Reading an antibody interface, mutation by mutation

The target is a putative pterin-4-alpha-carbinolamine dehydratase from the Terrabacteria group: MALLTPEEIRARLTALPDWHLAADGIRKTYSFPDFRKAINFVNAVADIAEARQHHPEIAIRYNKVTLTSLSHDVGQVTERDLELAEQLEQIPL

The starting binder is an antibody Fv: VH: QVQLVQSGAEVKKPGASVKVSCKASGYTSTRYILHWVRQAPGQRLEWMGWINLLTGNTRYSQKFQDRVTITRDTSTTTAYMELSSLRSEDTAVYYCALQSLDPDGFGMRIWGQGTMVTVSS VL: DIVMTQSPDSLAVSLGERATINCKSSQSLTDDLGILSYLAWYQQKPGQPPNLLIYWASKRASGVPDRFSGSGSGTDFTLTISSLQAEDVAVYYCHQMYNSPNTFGGGTKVEIK

Modelled complex:
């Protein structure tokens, strides 16, 4: 698995709306009209994460969902994290 | 070496649609974002949306989301922007622009020549 | 939306003198690590498409003369033309790619005094 530099990750993130590099992975916070819609989104995230066998950290705060993805086996962001985020961006909101 | 060539000028009536093409030549990279940006006379540049040329994923400015459709034809390396329900304020030059997803390619480095779309009664 | 505010709207500078253009964003264009800013500068001459000058706030694009430099981070950015040439008469735009939608500044017209 080829390691990505922070600059390579940042460039790739320009194609992933509102995903940004953080110390603990790549991160995006989604806002929803209500809690039920936030949970529906989380369930869609779970389906994709299971299919890819790569799982983000999911934080739910009422109508906001924060996803953070990191490749823990390597200790940094990899292609797997970027590919997961690309798939997650296809979820209908 | 990469070039973007756009379709020619268009004159449209209010309520019509326009479809502008943008043909890319001389590139083989699979990690390009193609943007559509317009500029009304004397106004600032206005971003309309983009398409990821590899994946087909799109993102639209909320201002245009109900009226704009961006597509691609991978066999001809051509992207299209269709704007419907035209109004006089849509009179502008419409540009396509390429952004590489390489660190040194950040920004819209390659621009088409622009397509003037005039909306008048 | 991130609002990009340029100043001045226009400026006149004598040949060979320094031109300074400012751009301010309504929020930081830097991620949590704070190293790079998602900011670009473009030059546009009449009847032409924009031309990329600066990316990542301070890096010159290939083929851009070294009299063009970019600086700043976070919310405050500057484009400097160290010795204005006749061919530098144009409108200059800043552009953020930190959040969707991408947004441009209002432009700064540079003229020869």
């Amino acid at each position: 698995m080829a390691l990505l530099t922070p600059e390579e990750i940042r460039a790739r993130l320009t194609a992933l709306p509102d995903w940004h590099l953080a110390a603990d992975g790549i991160r995006k916070t989604y806002s929803f009209p209500d809690f039920r819609k936030a949970i529906n989104f989380v369930n869609a995230v779970a389906d994709i994460a299971e299919a890819r066998q790569h799982h983000p950290e999911i934080a739910i705060r009422y109508n906001k969902v924060t996803l953070t993805s990191l490749s823990h086996d390597v200790g940094q962001v990899t292609e797997r994290d970027l590919e997961l985020a690309e798939q997650l961006e296809q979820i209908p909101l | 070496q990469v070039q973007l060539v756009q379709s020619g000028a268009e004159v449209k009536k209010p309520g019509a649609s326009v479809k502008v093409s943008c043909k890319a030549s001389g590139y083989t990279s699979t990690r390009y974002i193609l943007h559509w940006v317009r500029q009304a006379p004397g106004q600032r540049l206005e971003w309309m949306g983009w398409i990821n040329l590899l994946t087909g994923n799109t993102r639209y400015s909320q201002k245009f989301q109900d009226r704009v459709t961006i597509t691609r034809d991978t066999s001809t390396t051509t992207a299209y922007m269709e704007l419907s329900s035209l109004r006089s304020e849509d009179t502008a030059v419409y540009y396509c622009a390429l952004q590489s997803l390489d660190p040194d390619g950040f920004g819209m480095r390659i621009w088409g020549q622009g397509t003037m779309v005039t909306v008048s009664s | 939306d991130i609002v990009m505010t340029q100043s001045p709207d226009s400026l006149a500078v004598s040949l060979g003198e320094r031109a300074t253009i400012n751009c301010k964003s309504s929020q930081s264009l830097t991620d949590d690590l704070g190293i790079l800013s998602y900011l670009a500068w473009y030059q546009q001459k009449p009847g032409q498409p924009p031309n990329l000058l600066i990316y990542w706030a301070s890096k010159r694009a290939s083929g851009v003369p070294d009299r063009f430099s970019g600086s700043g981070s976070g919310t405050d950015f500057t484009l400097t033309i160290s010795s204005l040439q006749a061919e530098d008469v144009a409108v200059y735009y800043c552009h953020q790619m930190y959040n969707s939608p991408n947004t441009f500044g209002g432009g700064t017209k540079v003229e020869i005094k």

Residues marked HC (heavy chain) or LC (light chain) belong to the antibody, and all others to the target. Numbering is sequential along each chain. Every structure and binding effect here is a computed estimate that only experiment could confirm.

The site runs from a target helix bearing Arg10, Thr14 and Ala15, through a loop with Pro17 and Asp18, to strands bearing His20, Leu21, Ala22 and Arg27. HC mainly covers the helix and Pro17, while LC reaches Arg10, Asp18 and the strands. The starting binder is the current lead until a design surpasses it.

What does LC Asp32Glu do in CDR-L1?

Result: The modelled interface improves. Like aspartate, glutamate packs against Ala22 and forms a salt bridge with Arg27, although it also approaches the like-charged Asp24. Its extra methylene may let it reach Arg27 more comfortably. This design becomes the current lead.

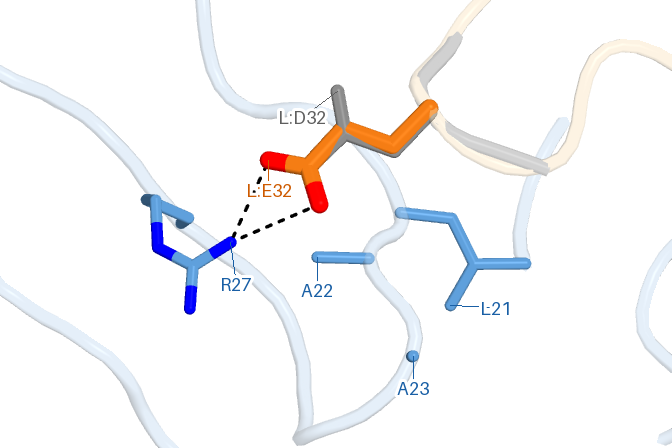
LC Asp32Glu near Ala22 and Arg27, with the old side chain gray, the new one orange and target residues blue. The close-ups each come from a single predicted structure, whose polar contacts are dashed; the discussion ignores those that don't recur across predictions.

How does HC Leu54Asn + LC Ser100Pro fare?

Result: The pair is predicted to be advantageous, and both mutations carry forward. HC position 54, in CDR-H2, makes no lasting contact either way. In CDR-L3, proline trades serine's backbone hydrogen bond to Asp18 for packing on Pro17, and may stiffen the loop. LC Asn99 and LC Tyr38 gain hydrogen bonds to the target backbone, while LC Lys59 loses its salt bridge with Glu7. Neither mutation can be credited alone.

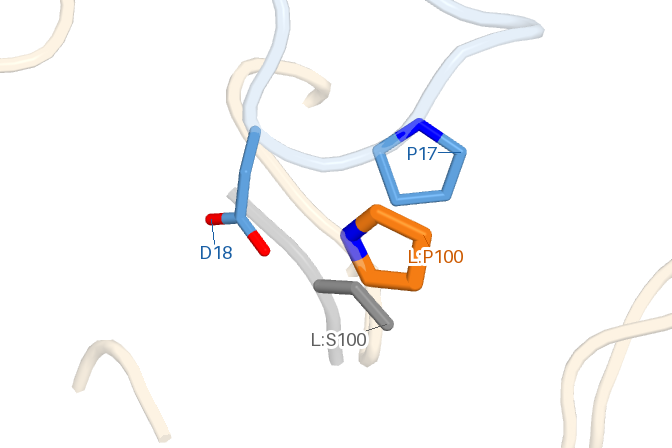
LC Ser100Pro beside Pro17 and Asp18.

What follows from HC Thr55Glu in CDR-H2?

Result: It is predicted to be severely damaging. The threonine has no persistent target contact, yet with glutamate the complex cannot be modelled reliably. Repulsion from nearby Glu86 is a plausible cause.

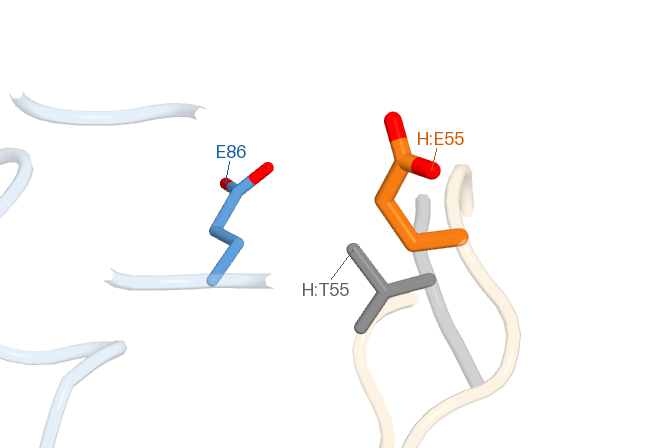
HC Thr55Glu near Glu86, overlaid on the current lead's pose.

How does LC Leu33Glu + LC Asn99Gly compare?

Result: The modelled interface deteriorates. LC Leu33, in CDR-L1, lies against Leu21, Ala22 and Ala23; glutamate leaves that patch for a salt bridge with Arg10. Glycine gives up LC Asn99's hydrogen bonds to Asp18. The new charge pairing apparently fails to repay the combined losses.

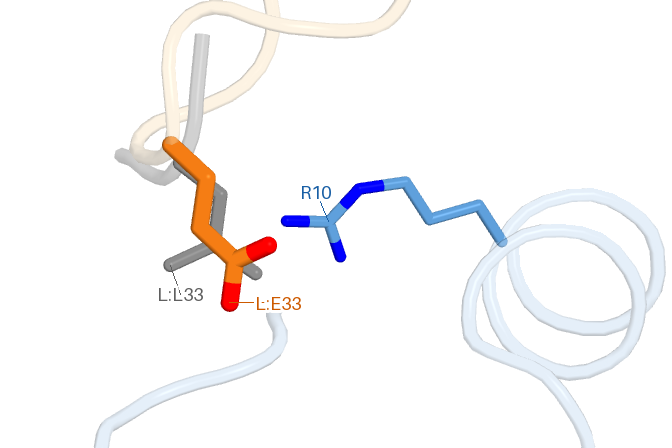
LC Leu33Glu and Arg10, with the current lead overlaid on the new pose.

What happens with LC Tyr98Asn in CDR-L3?

Result: This is predicted to be very harmful. Tyrosine rests against His20, whereas the smaller asparagine holds no contact. CDR-L1 suffers too: LC Glu32 loses its bridge to Arg27, and LC Asp31 slips off Leu21. That wider rearrangement may matter as much as the missing ring.

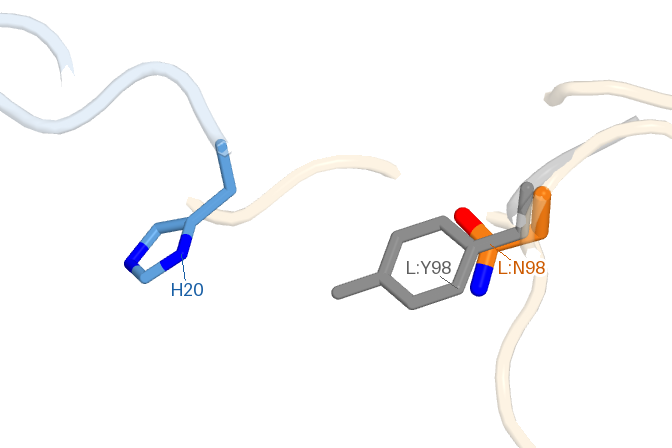
LC Tyr98Asn beside His20.

What is the effect of HC Arg31His + LC Leu33Glu?

Result: The modelled interface deteriorates sharply, and no dependable pose emerges. In the current lead, HC Arg31 of CDR-H1 packs on Arg12, despite their like charges, and bridges to Glu79. Shorter, mostly neutral histidine is unlikely to keep that bridge, but the loss of LC Leu33's packing may also contribute.

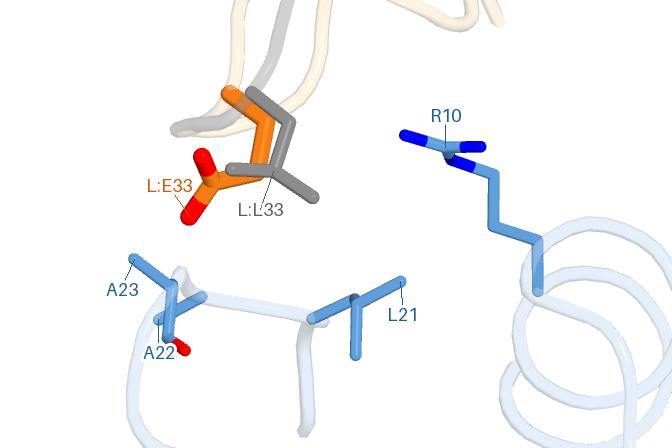
LC Leu33Glu near Arg10 and Leu21 to Ala23, overlaid on the current lead's pose.

Where does LC Thr30Ser + LC Leu33Glu lead?

Result: The combination is predicted to be harmful. Neither residue at LC position 30 holds on to the target. Glutamate hydrogen-bonds to the Ala23 backbone but lacks leucine's packing, and LC Asp31 leaves Leu21. Here the polar contact seems a poor exchange.

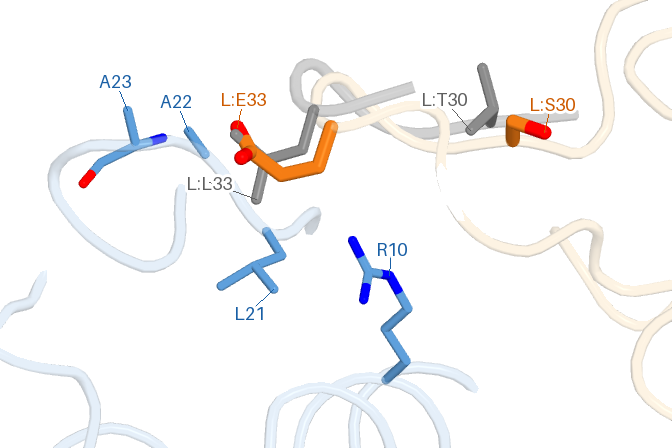
LC Thr30Ser + LC Leu33Glu near Arg10 and Leu21 to Ala23.

What does LC Pro100Thr change?

Result: The modelled interface deteriorates. Proline packs on Pro17, while threonine only grazes Pro17 and Asp18. LC Asn99 swaps its hydrogen bonds with Asp18 for one with His20, and LC Tyr38 loses its bond to the Arg10 backbone. This suggests that the rigid ring also positions neighboring contacts.

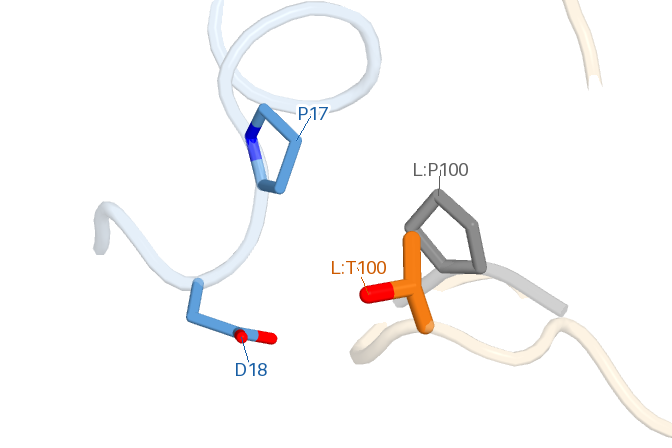
LC Pro100Thr beside Pro17 and Asp18.

How does the model respond to HC Leu101Glu in CDR-H3?

Result: The mutation is predicted to be highly damaging, leaving no trustworthy pose. Leucine covers Ala15 on the helix. A carboxylate there would probably shed water only to face a methyl group that cannot satisfy its charge.

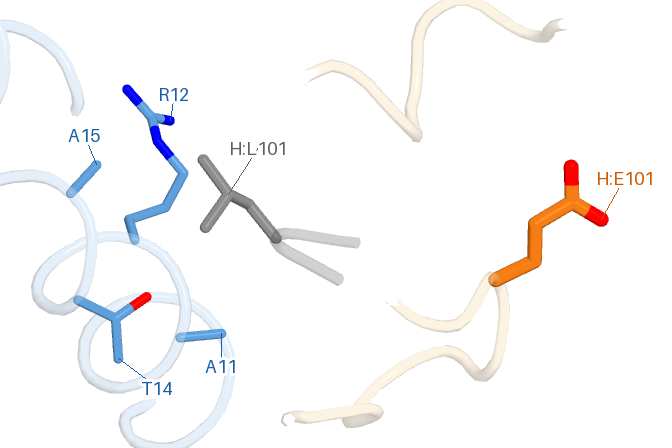
HC Leu101Glu near Ala11, Thr14 and Ala15, overlaid on the current lead's pose.

What comes of LC Trp56Phe + LC Asn99Lys?

Result: The modelled interface deteriorates greatly. In CDR-L2, tryptophan packs on Arg10 and Ala11; the smaller phenylalanine meets Glu7 and Arg10 instead. Lysine loses asparagine's hydrogen bonds to Asp18 and forms no salt bridge, despite the opposite charges. LC Tyr98 also leaves His20. Either mutation could be responsible.

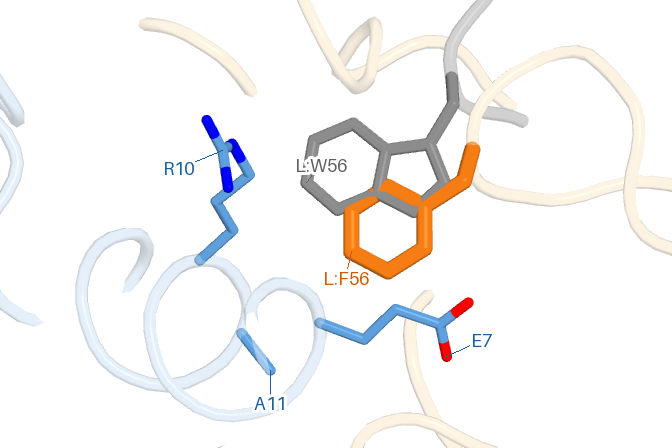
LC Trp56Phe beside Glu7, Arg10 and Ala11.

And what of LC Tyr98Arg + LC Asn99Gly?

Result: The pair is predicted to be tolerated, roughly matching the current lead without replacing it. Contacts from these positions to His20 and Asp18 disappear, while HC Arg59 gains a salt bridge with Asp18. That bridge also appears in poorer designs, so it does not explain the tie. Apparently neither original side chain is indispensable.

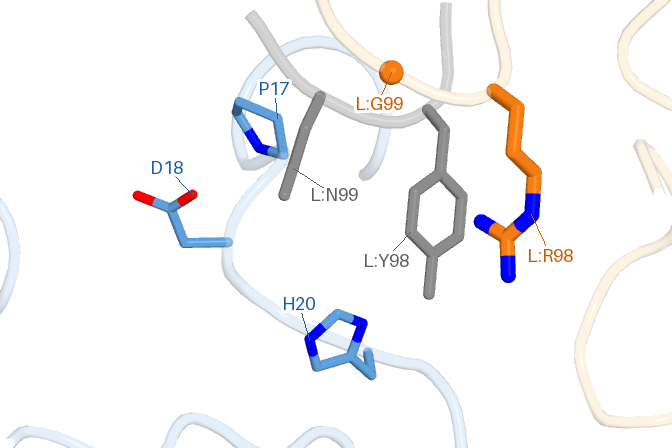
LC Tyr98Arg + LC Asn99Gly near Pro17, Asp18 and His20.

How does LC Glu32Asp + LC Tyr98Asp + LC Asn99Gly + LC Pro100Ser perform?

Result: The set is predicted to be strongly harmful. LC position 32 loses Ala22 and Arg27, and the three CDR-L3 positions give up their hold on Pro17, Asp18 and His20. HC Asn57 picks up Glu86 and Gln90, suggesting a shifted pose. No single mutation can be blamed.

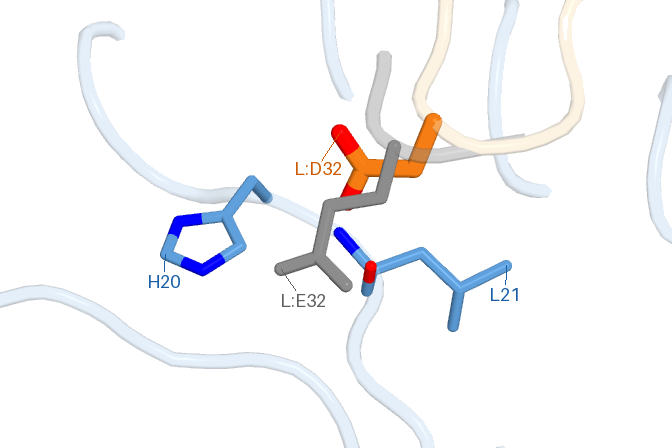
LC Glu32Asp near His20 and Leu21, with the current lead overlaid on the new pose.

What does HC Arg31Tyr + LC Asp31Asn + LC Leu33Met + LC Ile35Glu do?

Result: The modelled interface deteriorates severely, with no credible pose. Two charges that form salt bridges are removed: HC Arg31 pairs with Glu79, and LC Asp31 with Arg10. Their loss is a likely cause, though methionine also alters the side chain facing Leu21 to Ala23, and glutamate replaces an isoleucine that merely brushes Arg10.

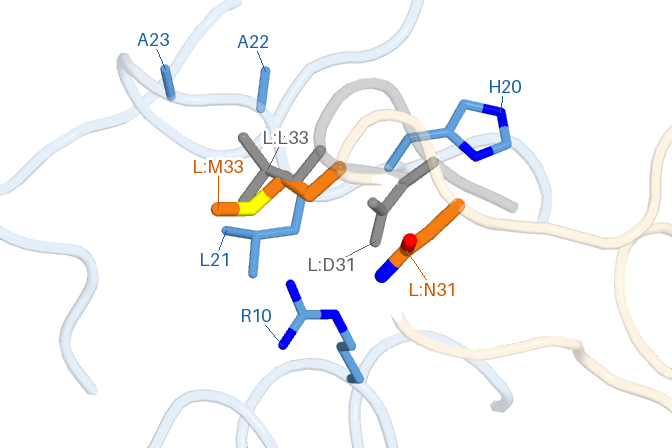
LC Asp31Asn + LC Leu33Met near Arg10 and His20 to Ala23.

What happens with HC Gln99His + LC Asp31Trp?

Result: These mutations are predicted to be very damaging, and the binder's placement becomes uncertain. HC Gln99, in CDR-H3, hydrogen-bonds to Thr14, a geometry histidine may not match. Tryptophan removes the charge facing Arg10 and could crowd Leu21.

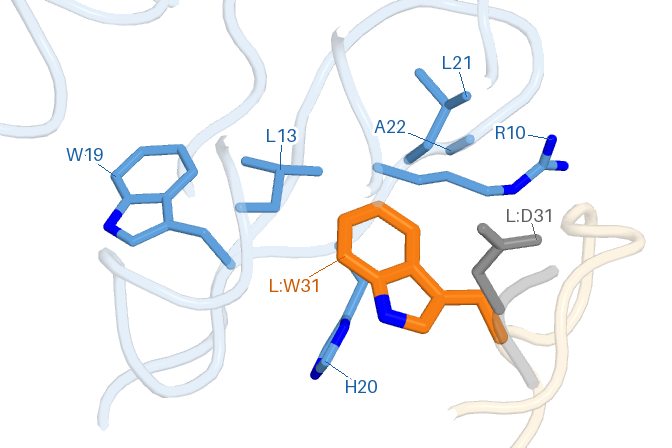
LC Asp31Trp near Arg10, His20 and Leu21, overlaid on the current lead's pose.

How does HC Arg31Asn + HC Arg59Ala + LC Asp31Tyr + LC Pro100Val fare?

Result: The modelled interface deteriorates drastically, yielding no reliable pose. The replaced residues supply salt bridges to Glu79, Glu89 and Arg10, respectively, and proline's packing on Pro17, which HC Arg59 also touches. The neutral replacements cannot form those bridges, although the individual costs are unknown.

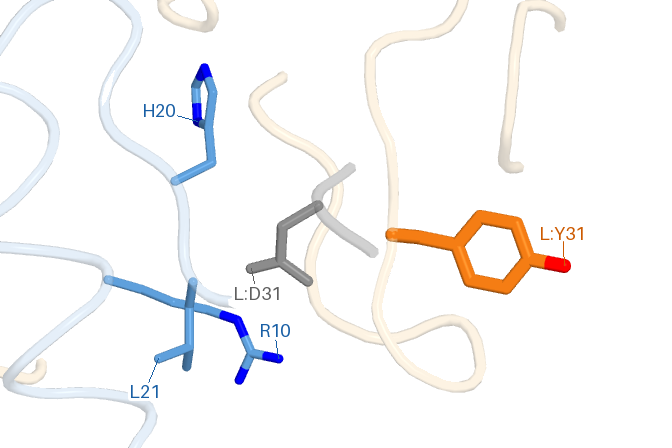
LC Asp31Tyr near Arg10, His20 and Leu21, overlaid on the current lead's pose.

What is the effect of HC Ile33Leu + LC Thr30Ser + LC Leu33Glu + LC Met97Leu?

Result: The set is predicted to be helpful and becomes the current lead. HC Leu33 packs on Ala15 as isoleucine does, LC Ser30 stays clear of the target, and LC Leu97, like methionine, just skims Thr14. LC Glu33 now both packs on Ala22 and Ala23 and hydrogen-bonds to the Ala23 backbone. Because the two CDR-L1 mutations are unfavorable on their own as a pair, one or both new leucines appear to make the difference, though their contacts do not show how.

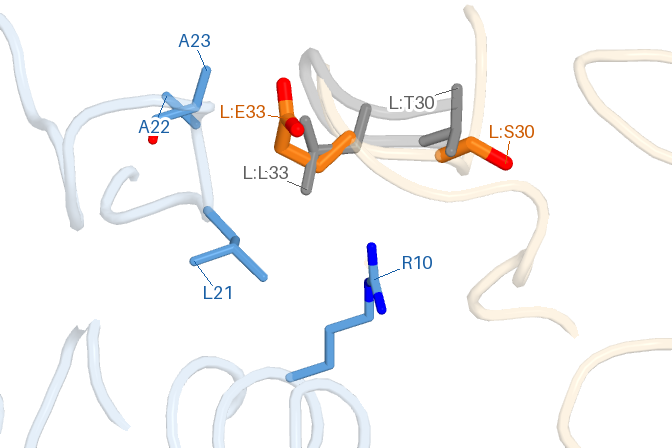
LC Thr30Ser + LC Leu33Glu beside Arg10 and Leu21 to Ala23.

What follows from LC Asp31Tyr + LC Leu97Trp?

Result: This pair is predicted to be extremely harmful, and the complex cannot be placed with confidence. Tyrosine cannot keep aspartate's salt bridge with Arg10, while bulky tryptophan may not fit in CDR-L3 near Thr14.

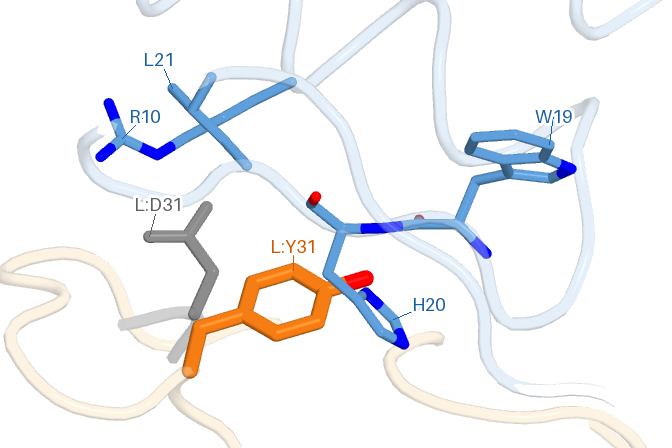
LC Asp31Tyr near Arg10, Trp19, His20 and Leu21, overlaid on the current lead's pose.

How does HC Leu33Lys + HC Asn52Asp compare?

Result: The modelled interface deteriorates markedly. Lysine keeps the Ala15 packing and adds contact with Thr14, including a hydrogen bond to its backbone, but probably buries a charge. In CDR-H2, aspartate replaces an asparagine that grazes Ala15 and lands near the like-charged Glu86. Either cost could outweigh the gains, which include a salt bridge from HC Arg31 to Glu86.

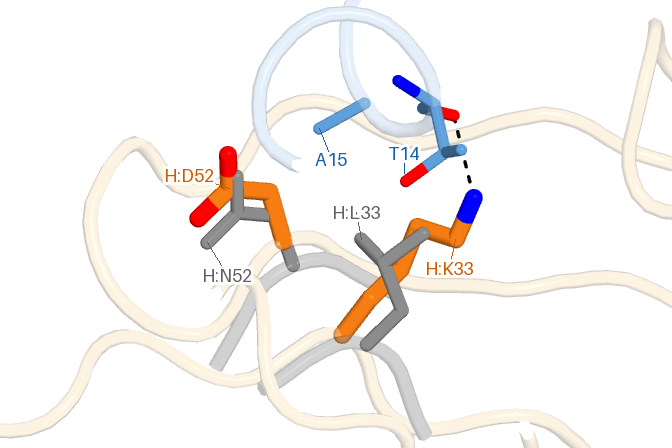
HC Leu33Lys + HC Asn52Asp beside Thr14 and Ala15.

The best design overall carries HC Ile33Leu + HC Leu54Asn + LC Thr30Ser + LC Asp32Glu + LC Leu33Glu + LC Met97Leu + LC Ser100Pro. Its interface is confidently modelled and predicted to be far better than the starting one.

Its sequence is: VH: QVQLVQSGAEVKKPGASVKVSCKASGYTSTRYLLHWVRQAPGQRLEWMGWINLNTGNTRYSQKFQDRVTITRDTSTTTAYMELSSLRSEDTAVYYCALQSLDPDGFGMRIWGQGTMVTVSS VL: DIVMTQSPDSLAVSLGERATINCKSSQSLSDEEGILSYLAWYQQKPGQPPNLLIYWASKRASGVPDRFSGSGSGTDFTLTISSLQAEDVAVYYCHQLYNPPNTFGGGTKVEIK

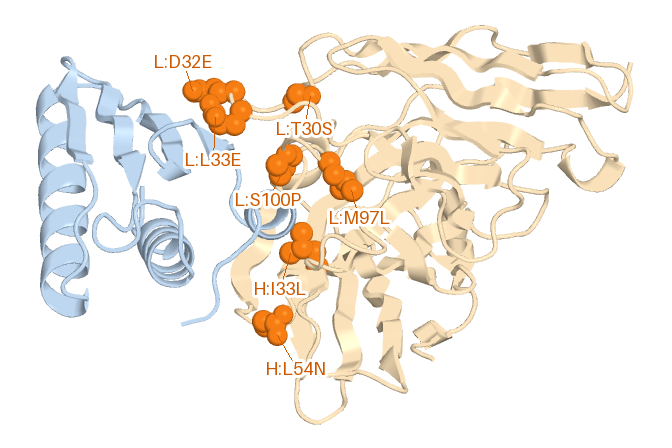
The final complex, with the target pale blue, the binder pale orange and side chains that differ from the start as orange spheres.

What does this target want from a binder? The predictions favor nonpolar cover over the helix and Pro17: HC Leu33, HC Trp50 and HC Leu101 on Ala15, HC Pro103 and HC Phe106 around Ala11, and LC Pro100 on Pro17. LC Tyr38 and LC Trp56 lay aromatic rings against Arg10, and HC Gln99 hydrogen-bonds to Thr14.

Around this core, they favor matched charges: LC Asp31 for Arg10, LC Glu32 for Arg27, HC Arg31 for Glu79 and HC Arg59 for Glu89. Every design replacing LC Asp31 or HC Arg31 fares far worse, though always alongside other mutations. Other choices depend on context: LC Glu33 appears in an improved design only together with HC Leu33 and LC Leu97, and LC Tyr98 and LC Asn99 can give way jointly to arginine and glycine, although asparagine alone at LC position 98 is costly.

The predictions argue against charged side chains over Ala15, acidic ones in CDR-H2 near Glu86, and large aromatics in place of LC Asp31.